# Reading an Interface One Mutation at a Time: CENP-V/GFA Domain-Containing Protein

The target is a CENP-V/GFA domain-containing protein from Pseudomonadota.

Target sequence: MSTSYSGGCACGAVRYNVSGEPVAMVDCQCRQCQRESGTGHQSHMVFMAAEVEIHGSTSAWEMTGDGGTLKRPAFCPTCGSPVFMTFPATPDIFILRPASLDQPEHYKPTLVTWTEAAQAWDHVDPTAASFPRMPPAG

Starting binder sequence: SEEFEYLVEEFNGKEYEDFRDIYDEISEIVSENSSSEEIIKFLARMIKEVKNEDIKEILAELLVYFAIMN

Co-folded model of the target and the binder:
Amino acid sequence: MSTSYSGGCACGAVRYNVSGEPVAMVDCQCRQCQRESGTGHQSHMVFMAAEVEIHGSTSAWEMTGDGGTLKRPAFCPTCGSPVFMTFPATPDIFILRPASLDQPEHYKPTLVTWTEAAQAWDHVDPTAASFPRMPPAG
Amino acid sequence: SEEFEYLVEEFNGKEYEDFRDIYDEISEIVSENSSSEEIIKFLARMIKEVKNEDIKEILAELLVYFAIMN
């Protein structure tokens, strides 16, 4: 039996329901995540092969991460709220923006990345494991 | 896929204190000219197949590292 997560944008024009269990919950403090979210970090509630229903229309744009990964953040075109992110090359991955959840208390990040890029005013959970940046491969 | 199933059995037999060995083995496989797509598919399959929850957590961290946050 799968758990279901519902949510949507601030104005109500976009709604979603995601059935599945997240495999990871991660905050990232890198500059790209700061700009995308409009604050000091972006939050990622990561699902693999989840069943996703979306009602309403989203807009999206494509950005490339530092390692070359093509990412597609989606937002409500009416109110601008970020709602989720997908990856064109790997459609099985679906990332919710936890602030858009009807019950945001389900988001419990255990990892914070790119802390060396953190703004002094952005205070994340000190009990989460943290990394200055992504560890090098090898 | 005999190699994949061997890795799944190997990881199911490991303890969490063996994390360095698991990380090194996965990193070698990933660094052999794999694309982000191949890395993500490999790690996603491993997360589904490995039964040890501590090892699954390691694999999820690697997925985030190699495929999602880059």

Every structure and every verdict on binding here comes from computation, not from an experiment.

## p.Ala44Pro + p.Tyr65Phe + p.Ile68Lys

What happens when three contact positions change together? On the binder's helix 3, Ala44 rests against the target's Met48. On helix 4, Tyr65 covers Met134 and Pro135, and Ile68 makes a backbone hydrogen bond to Lys71. The mutations bring in a proline, remove a hydroxyl and add a positive charge.

The predicted effect is negative, so the starting design remains the running best. The model finds no reliable placement for this variant, which leaves its new contacts unreadable. Proline fits poorly inside a helix and may contribute, but the three mutations cannot be separated.

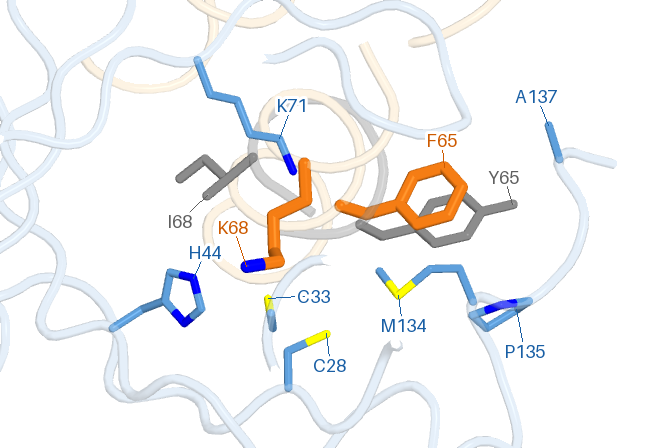
Close-up of p.Ile68Lys and p.Tyr65Phe laid onto the earlier design's pose, with the old side chains gray, the new ones orange, and target residues including His44, Lys71, Met134 and Pro135 blue. Only one of the repeated predictions is pictured each time, with dashes for its possible hydrogen bonds; the description keeps to bonds found in a majority of the models.

## p.Val64Ala + p.Met69His

Can helix 4 trade bulk for polarity? Val64 sits against the target's Val26, and Met69 against Cys28. One mutation shrinks a side chain; the other swaps a flexible, nonpolar one for a polar aromatic ring.

This pair ranks higher and becomes the running best. The binder shifts: Ala64 now meets Val46, while His69 reaches Cys30, Asp66 and Trp114 and hydrogen-bonds to Asp66. Nearby, Asn70 exchanges its backbone pairing with Asp66 for one with Thr69. Histidine's mix of polarity and aromaticity probably suits this mixed patch, though the credit belongs to the pair.

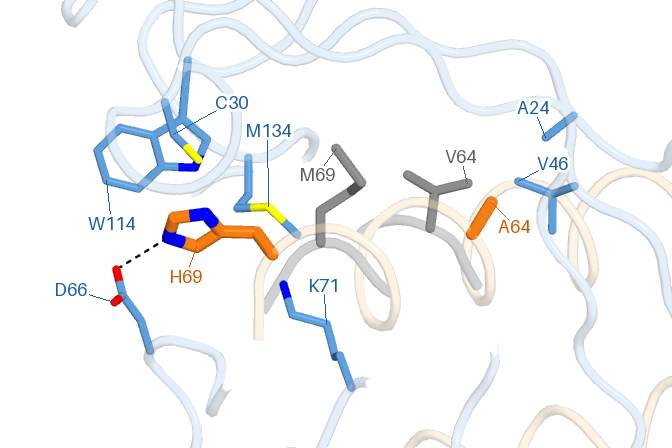
Close-up of p.Met69His and p.Val64Ala, with target residues including Val46, Asp66, Lys71 and Trp114 drawn.

## p.Lys41Tyr

What does an aromatic ring do where a lysine stood? Lys41, on helix 3, lies along the target's small Ala89. This mutation is tested alone.

It ranks lower, and lysine stays. Because the model cannot settle on a pose for Tyr41, there are no contacts to explain the loss. A large, rigid ring may simply be hard to fit beside Ala89.

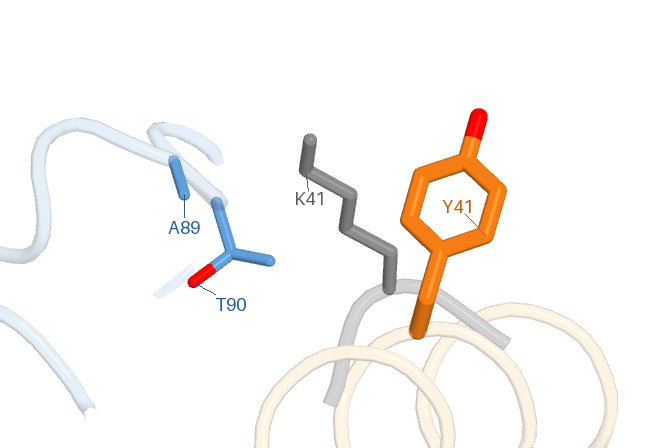
Close-up of p.Lys41Tyr, with target residues Ala89 and Thr90 drawn.

## p.Leu63Thr

Should a greasy contact stay greasy? Leu63, on helix 4, touches the target's Met48 and Ile93, both nonpolar. Threonine is smaller and carries a hydroxyl.

The answer is a predicted gain, and Thr63 joins the running best. It keeps Met48 but lets go of Ile93. Elsewhere, His69 gains a hydrogen bond to Thr113 and gives up its backbone bond with Asp66 and its contact with Cys30; Ile68 leaves Cys28. The smaller side chain may let helix 4 settle differently. Since the mutation stands alone, the gain is its own.

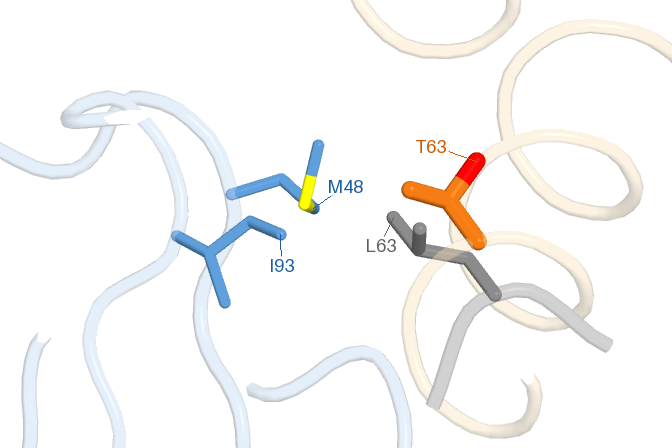
Close-up of p.Leu63Thr, with target residues Met48 and Ile93 drawn.

## p.Phe11Leu + p.Glu37Gln + p.Ala60Gly + p.Asn70Gln

How much can four scattered mutations disturb? Phe11, on helix 1, has no steady contact with the target. Glu37, on helix 3, touches Thr69 and Ala89, and its side chain hydrogen-bonds to the backbone of Leu70. Ala60, on helix 4, sits on Val23. Asn70, in the end loop, pairs backbone to backbone with Gly67, Gly68 and Thr69.

The set ranks lower and is dropped. Gln70 keeps the backbone pairing, but Gln37 retains only Ala89, and Gly60 merely grazes Val23 and Ala24. Lys41 also loses Ala89, and Ala64 loses Val46. Glycine loosens helices, so Gly60 is a plausible contributor, not a proven one.

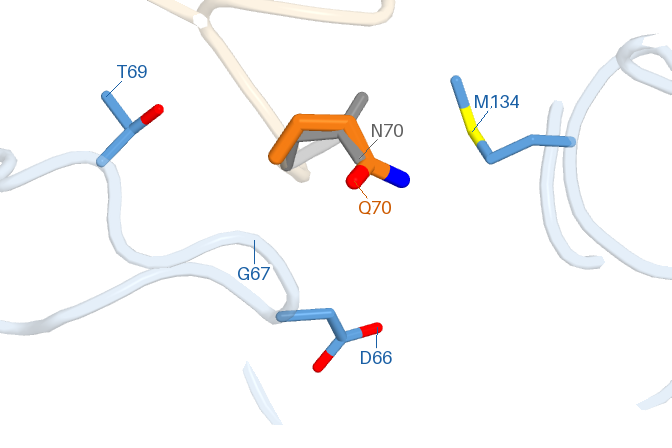
Close-up of p.Asn70Gln, with target residues Asp66, Gly67, Thr69 and Met134 drawn.

## p.Tyr23Arg + p.Lys48Leu

What if one mutation adds a positive charge and the other removes one? Tyr23, on helix 2, rests on the target's Ala137. Lys48, on helix 3, forms a salt bridge with Asp92.

The result is a predicted loss, and both originals stay. Arg23 finds no steady partner, and Leu48 only skims Asp92. Leucine cannot answer the aspartate's negative charge, which may be part of the cost, but the pair doesn't show which mutation matters more.

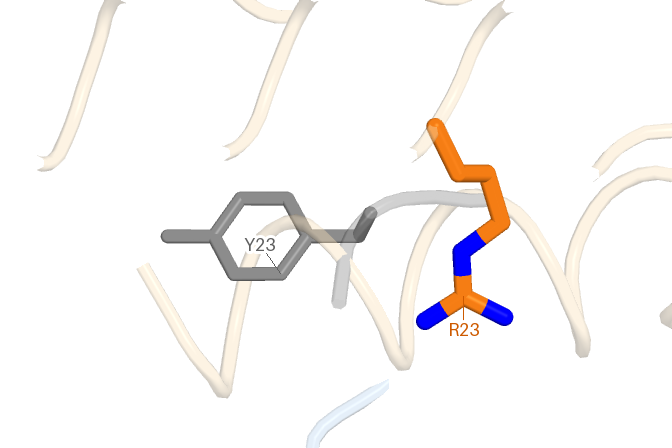
Close-up of p.Tyr23Arg, with the old binder laid onto the new pose and no target residue close enough to be drawn.

## p.Phe66Tyr

Does one added hydroxyl matter where nothing is being touched? Phe66, on helix 4, has no steady contact with the target.

The predicted effect is neutral, and phenylalanine remains in the running best. Tyr66 makes no steady contact either, which fits so small a change.

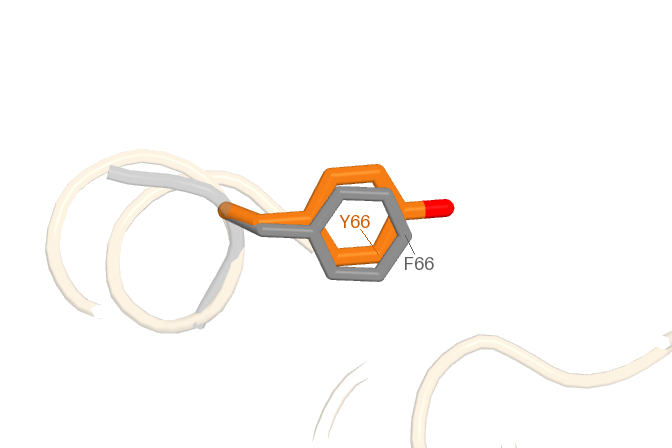
Close-up of p.Phe66Tyr, with no target residue close enough to be drawn.

## p.Arg20Glu + p.Glu37Gln + p.Tyr65Met + p.Phe66Tyr

Two of these mutations are familiar; does new company change them? Arg20, on helix 2, and Phe66 touch nothing steadily. Glu37 holds Thr69, Ala89 and the backbone of Leu70. Tyr65 lies on the target's Leu111.

This time the set ranks higher, and all four mutations are carried forward. Met65 covers Leu111 and reaches Pro135; Tyr66 now meets Met134. Gln37 keeps its hydrogen bond to Leu70's backbone without needing a charge, though it leaves Thr69. Methionine's flexible, nonpolar chain probably suits the surface near Leu111, but no single mutation earns the credit.

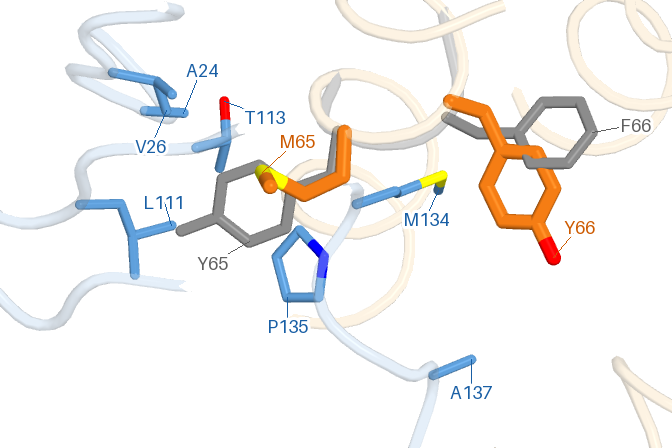
Close-up of p.Tyr65Met and p.Phe66Tyr, with target residues including Val26, Leu111, Met134 and Pro135 drawn.

## p.Ile40Leu + p.Ala60Tyr + p.Glu61Val

Would more bulk fill the interface better? Ile40, on helix 3, touches the target's Thr69 and Thr90. On helix 4, Ala60 rests on Val23, and Glu61 grazes it.

The trio ranks lower, leaving the running best unchanged. Leu40 exchanges Thr90 for Ile93, and Tyr60 adds Met48, but Val61 has no steady contact. Farther away, Ser36 loses its hydrogen bond to Gly67's backbone, and Tyr66 loses Met134. Tyrosine is far larger than alanine and may push the helix off its best position.

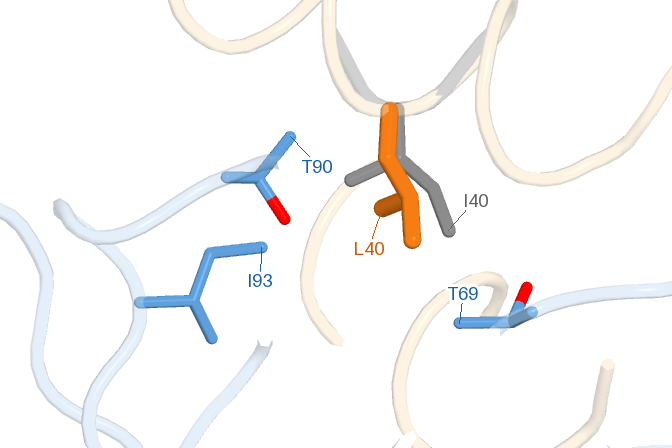
Close-up of p.Ile40Leu, with target residues Thr69, Thr90 and Ile93 drawn.

## p.Val30Ile + p.Ser36Gly + p.Ile47His

Can removing a side chain that already makes a hydrogen bond be sensible? Ser36, at the start of helix 3, uses its side chain to bond to the backbone of the target's Gly67. Val30, on helix 2, has no steady contact, and Ile47, on helix 3, only brushes Met48.

A predicted gain follows, and the trio enters the running best. Gly36 now pairs with Gly67 backbone to backbone. His47 settles on Met48, and Gln37 adds a backbone hydrogen bond to Thr69. Lys48 loses its salt bridge with Asp92, so that bridge is not indispensable. With no side chain, glycine probably allows the closer backbone approach.

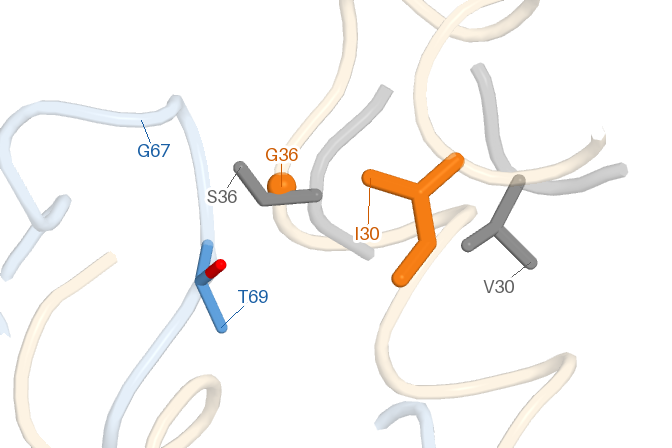
Close-up of p.Ser36Gly and p.Val30Ile, with target residues Gly67 and Thr69 drawn.

## p.Lys48Leu + p.Thr63Leu + p.Asn70Gln

Do more nonpolar contacts mean a better design? Lys48 now barely meets Asp92. Thr63 touches Met48 and Ile93, and Asn70 pairs with the backbone from Asp66 to Thr69.

The set ranks lower, so none of it is kept. Yet Leu48 gains Met48, Leu63 holds both of threonine's partners, and Gln70 keeps its pairing while adding contacts with Gly67 and Met134. The contacts alone don't explain this loss.

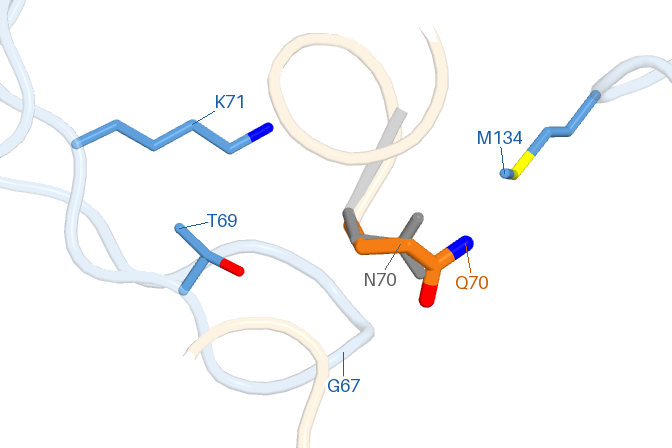
Close-up of p.Asn70Gln, with target residues Gly67, Thr69, Lys71 and Met134 drawn.

## p.Ser35Asp + p.His69Asn + p.Asn70Gly

How small can the end of the binder become? Ser35, in a loop, grazes the target's Gly67. His69 hydrogen-bonds to Thr113 and covers Met134. Asn70 pairs with the backbone from Asp66 to Thr69.

The predicted effect is negative, and the running best stands. Asn69 keeps histidine's listed contacts, but Gly70 loses the pairing with Asp66, while Gln37 leaves Thr69 and Met65 leaves Val26. Glycine's added flexibility may loosen the chain end, though the three mutations remain entangled.

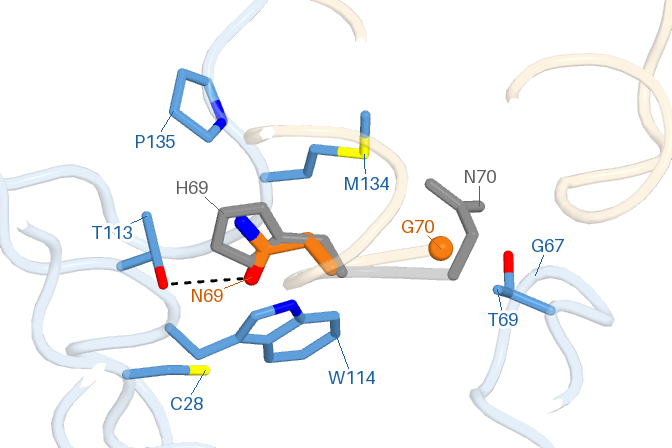
Close-up of p.Asn70Gly and p.His69Asn, with target residues including Gly67, Thr69, Thr113 and Met134 drawn.

## p.Tyr23Arg + p.Asn70Gln

Here are two mutations already seen in other sets; how do they fare as a pair? Tyr23 now leans on the target's Gly138, and Asn70 keeps its backbone pairing.

They rank level with the running best, which is retained. Arg23's side chain hydrogen-bonds to Ala137's backbone, and Gln70 preserves every backbone bond while touching Gly67 and Met134. Both seem tolerable here, although a small gain and a small loss could be cancelling out.

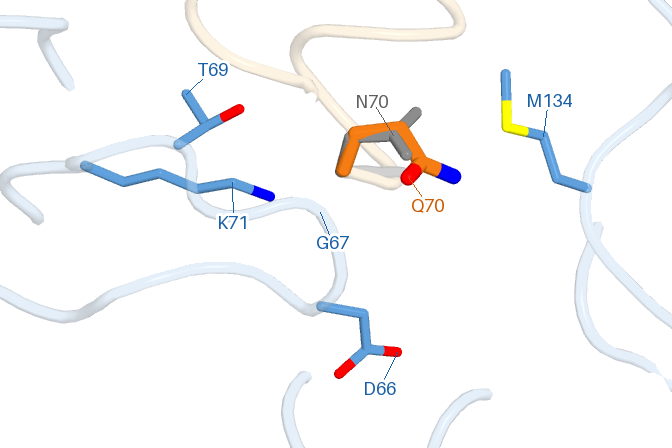
Close-up of p.Asn70Gln, with target residues Asp66, Gly67, Thr69, Lys71 and Met134 drawn.

## p.Lys41Thr + p.Ala67Val + p.His69Asp + p.Asn70Trp

Can a large aromatic ring at the chain end find a home? Lys41 lies on Ala89. Ala67, on helix 4, touches the target's Phe87 and Ile93 and makes a backbone hydrogen bond to Lys71. His69 holds Thr113 and Met134; Asn70 holds the backbone pairing.

The four together bring a large predicted loss, and all are rejected. Trp70 finds many neighbors, among them Gln32, Met63 and Pro73, but keeps only the Asp66 backbone bond. Asp69 turns from Thr113 to Trp114, Thr41 moves to Thr90, and Val67 changes little. Tryptophan's size probably displaces the backbone pairing.

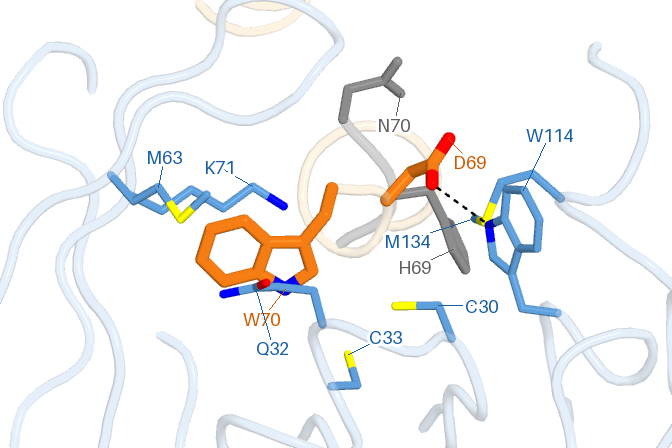
Close-up of p.Asn70Trp and p.His69Asp, with target residues including Gln32, Met63, Lys71 and Trp114 drawn.

## p.Glu9Met + p.Thr63Leu

What does leucine do at position 63 with a distant partner? Glu9, on helix 1, has no steady contact with the target; Thr63 touches Met48 and Ile93.

The pair ranks far lower, so threonine stays. Leu63 keeps both contacts, and Met9 makes none. The only listed change is Asn70's lost backbone bond with Asp66, too little to explain so large a drop.

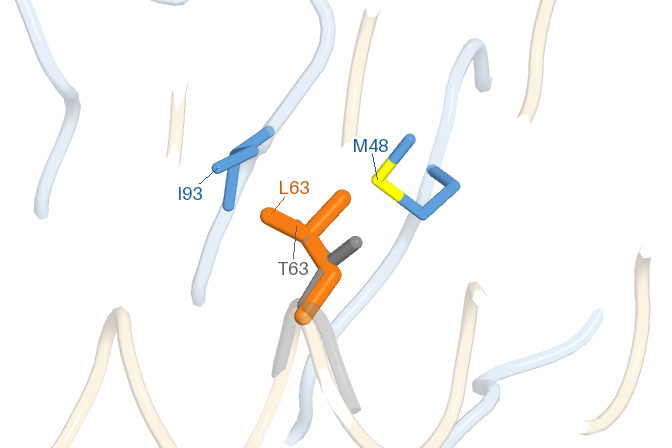
Close-up of p.Thr63Leu, with target residues Met48 and Ile93 drawn.

## p.Ile68Ser + p.Asn70His

Is Ile68 there for its side chain or its backbone? It covers the target's Val26, His44 and Val46 and also makes a backbone hydrogen bond to Lys71. Asn70 provides the neighboring backbone pairing.

A predicted loss results, and neither mutation is kept. Ser68 still bonds through its backbone, to His44 and Lys71, but abandons both valines. His70 pairs only with Gly67. Serine is probably too small and polar for the valines, while the weakened pairing at position 70 may also contribute.

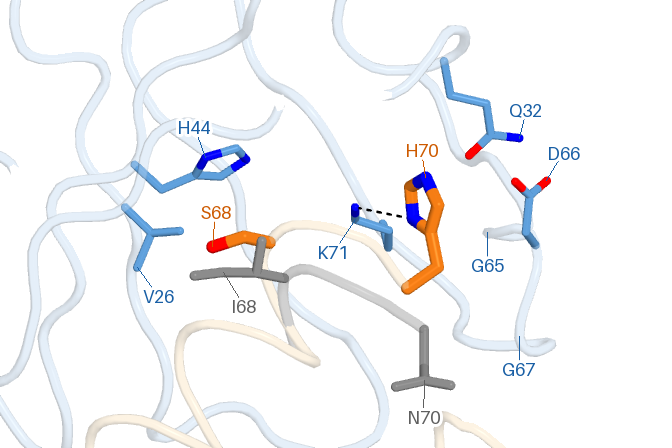
Close-up of p.Ile68Ser and p.Asn70His, with target residues including Val26, His44, Gly67 and Lys71 drawn.

## p.Thr63Ile + p.Tyr66Ile

Isoleucine resembles threonine in shape but has no hydroxyl; is shape enough? Thr63 touches Met48 and Ile93, and Tyr66 rests on the target's Met134.

The pair ranks far lower, and the running best holds. Ile63 keeps its partners, but Ile66 reaches nothing steadily. Leu62 loses Ala137, and Ala67 loses both Ile93 and its bond to Lys71. Isoleucine lacks tyrosine's reach, a likely part of the problem.

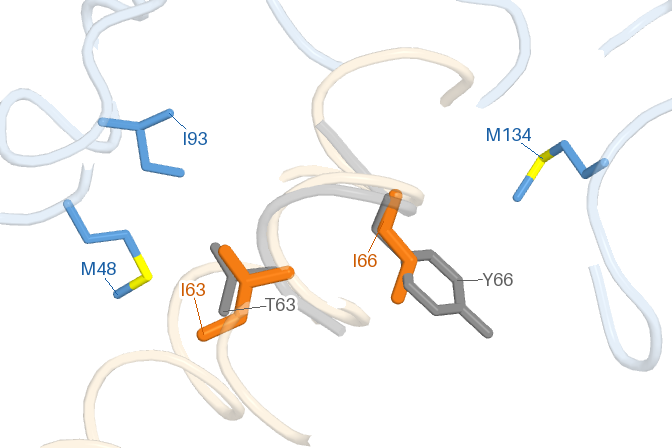
Close-up of p.Thr63Ile and p.Tyr66Ile, with target residues Met48, Ile93 and Met134 drawn.

## p.Gly36Gln + p.Thr63Glu + p.Tyr66Val

What if a side chain returns at position 36 and a charge arrives at 63? Gly36 pairs with Gly67's backbone, Thr63 sits on Met48 and Ile93, and Tyr66 covers Met134.

This is a large predicted loss, and all three mutations are discarded. No dependable pose emerges, so the new contacts are unknown. A negative charge beside nonpolar Met48 and Ile93 is a plausible cause, but not an isolated one.

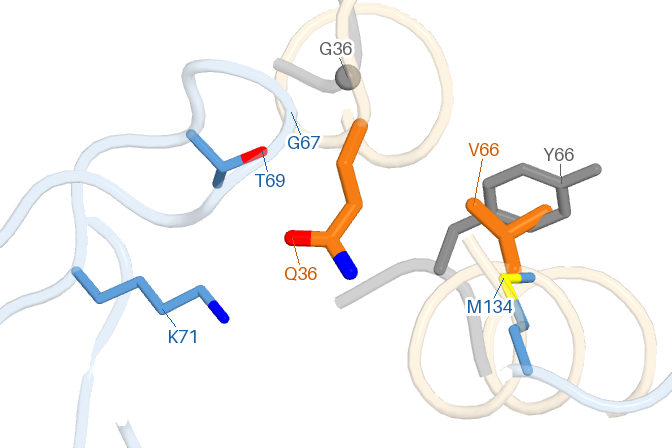
Close-up of p.Gly36Gln and p.Tyr66Val laid onto the earlier design's pose, with target residues Gly67, Thr69, Lys71 and Met134 drawn.

## The design that remains

The overall best is the design that came out of p.Val30Ile + p.Ser36Gly + p.Ile47His, and it ranks far higher than the start.

Final binder sequence: SEEFEYLVEEFNGKEYEDFEDIYDEISEIISENSSGQEIIKFLARMHKEVKNEDIKEILAELTAMYAIHN

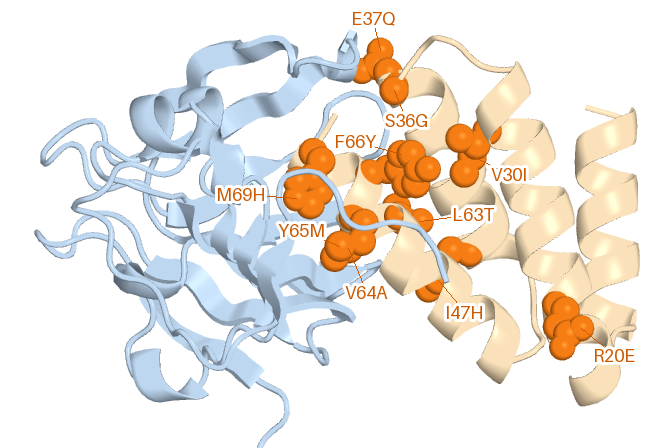
The whole final complex, with the target pale blue, the binder pale orange, and side chains that differ from the start shown as orange spheres.

## What this target wants from a binder

What do the predictions favor? First, backbone pairing along the target's Asp66–Thr69 stretch. Binder position 70 supplies most of it: asparagine serves well and glutamine can be tolerated, while glycine, histidine and tryptophan all appear in losing sets. Glycine at 36 adds a bond to Gly67, and glutamine at 37 holds Leu70's backbone, though Gln37 appears in both a losing and a winning set.

Second, helix 4 needs carefully sized side chains. Threonine at 63 has the clearest support, because it beats leucine in a direct swap; leucine, isoleucine and glutamate there appear only in losing sets. Small alanines suit 60, 64 and 67, nonpolar isoleucine suits 68, and methionine suits 65 beside Val26 and Leu111. Histidine at 69 offers polarity and an aromatic ring to Thr113 and Met134, and tyrosine at 66 also reaches Met134.

Third, keep lysine at 41, where tyrosine alone ranks lower. Lysine at 48 also looks safer than leucine, though leucine was never tested alone.

What should be avoided? Charge against Met48 and Ile93, bulk that disrupts the backbone pairing, and the assumption that more contacts mean better predicted binding. Where mutations came together, these remain leads to test singly.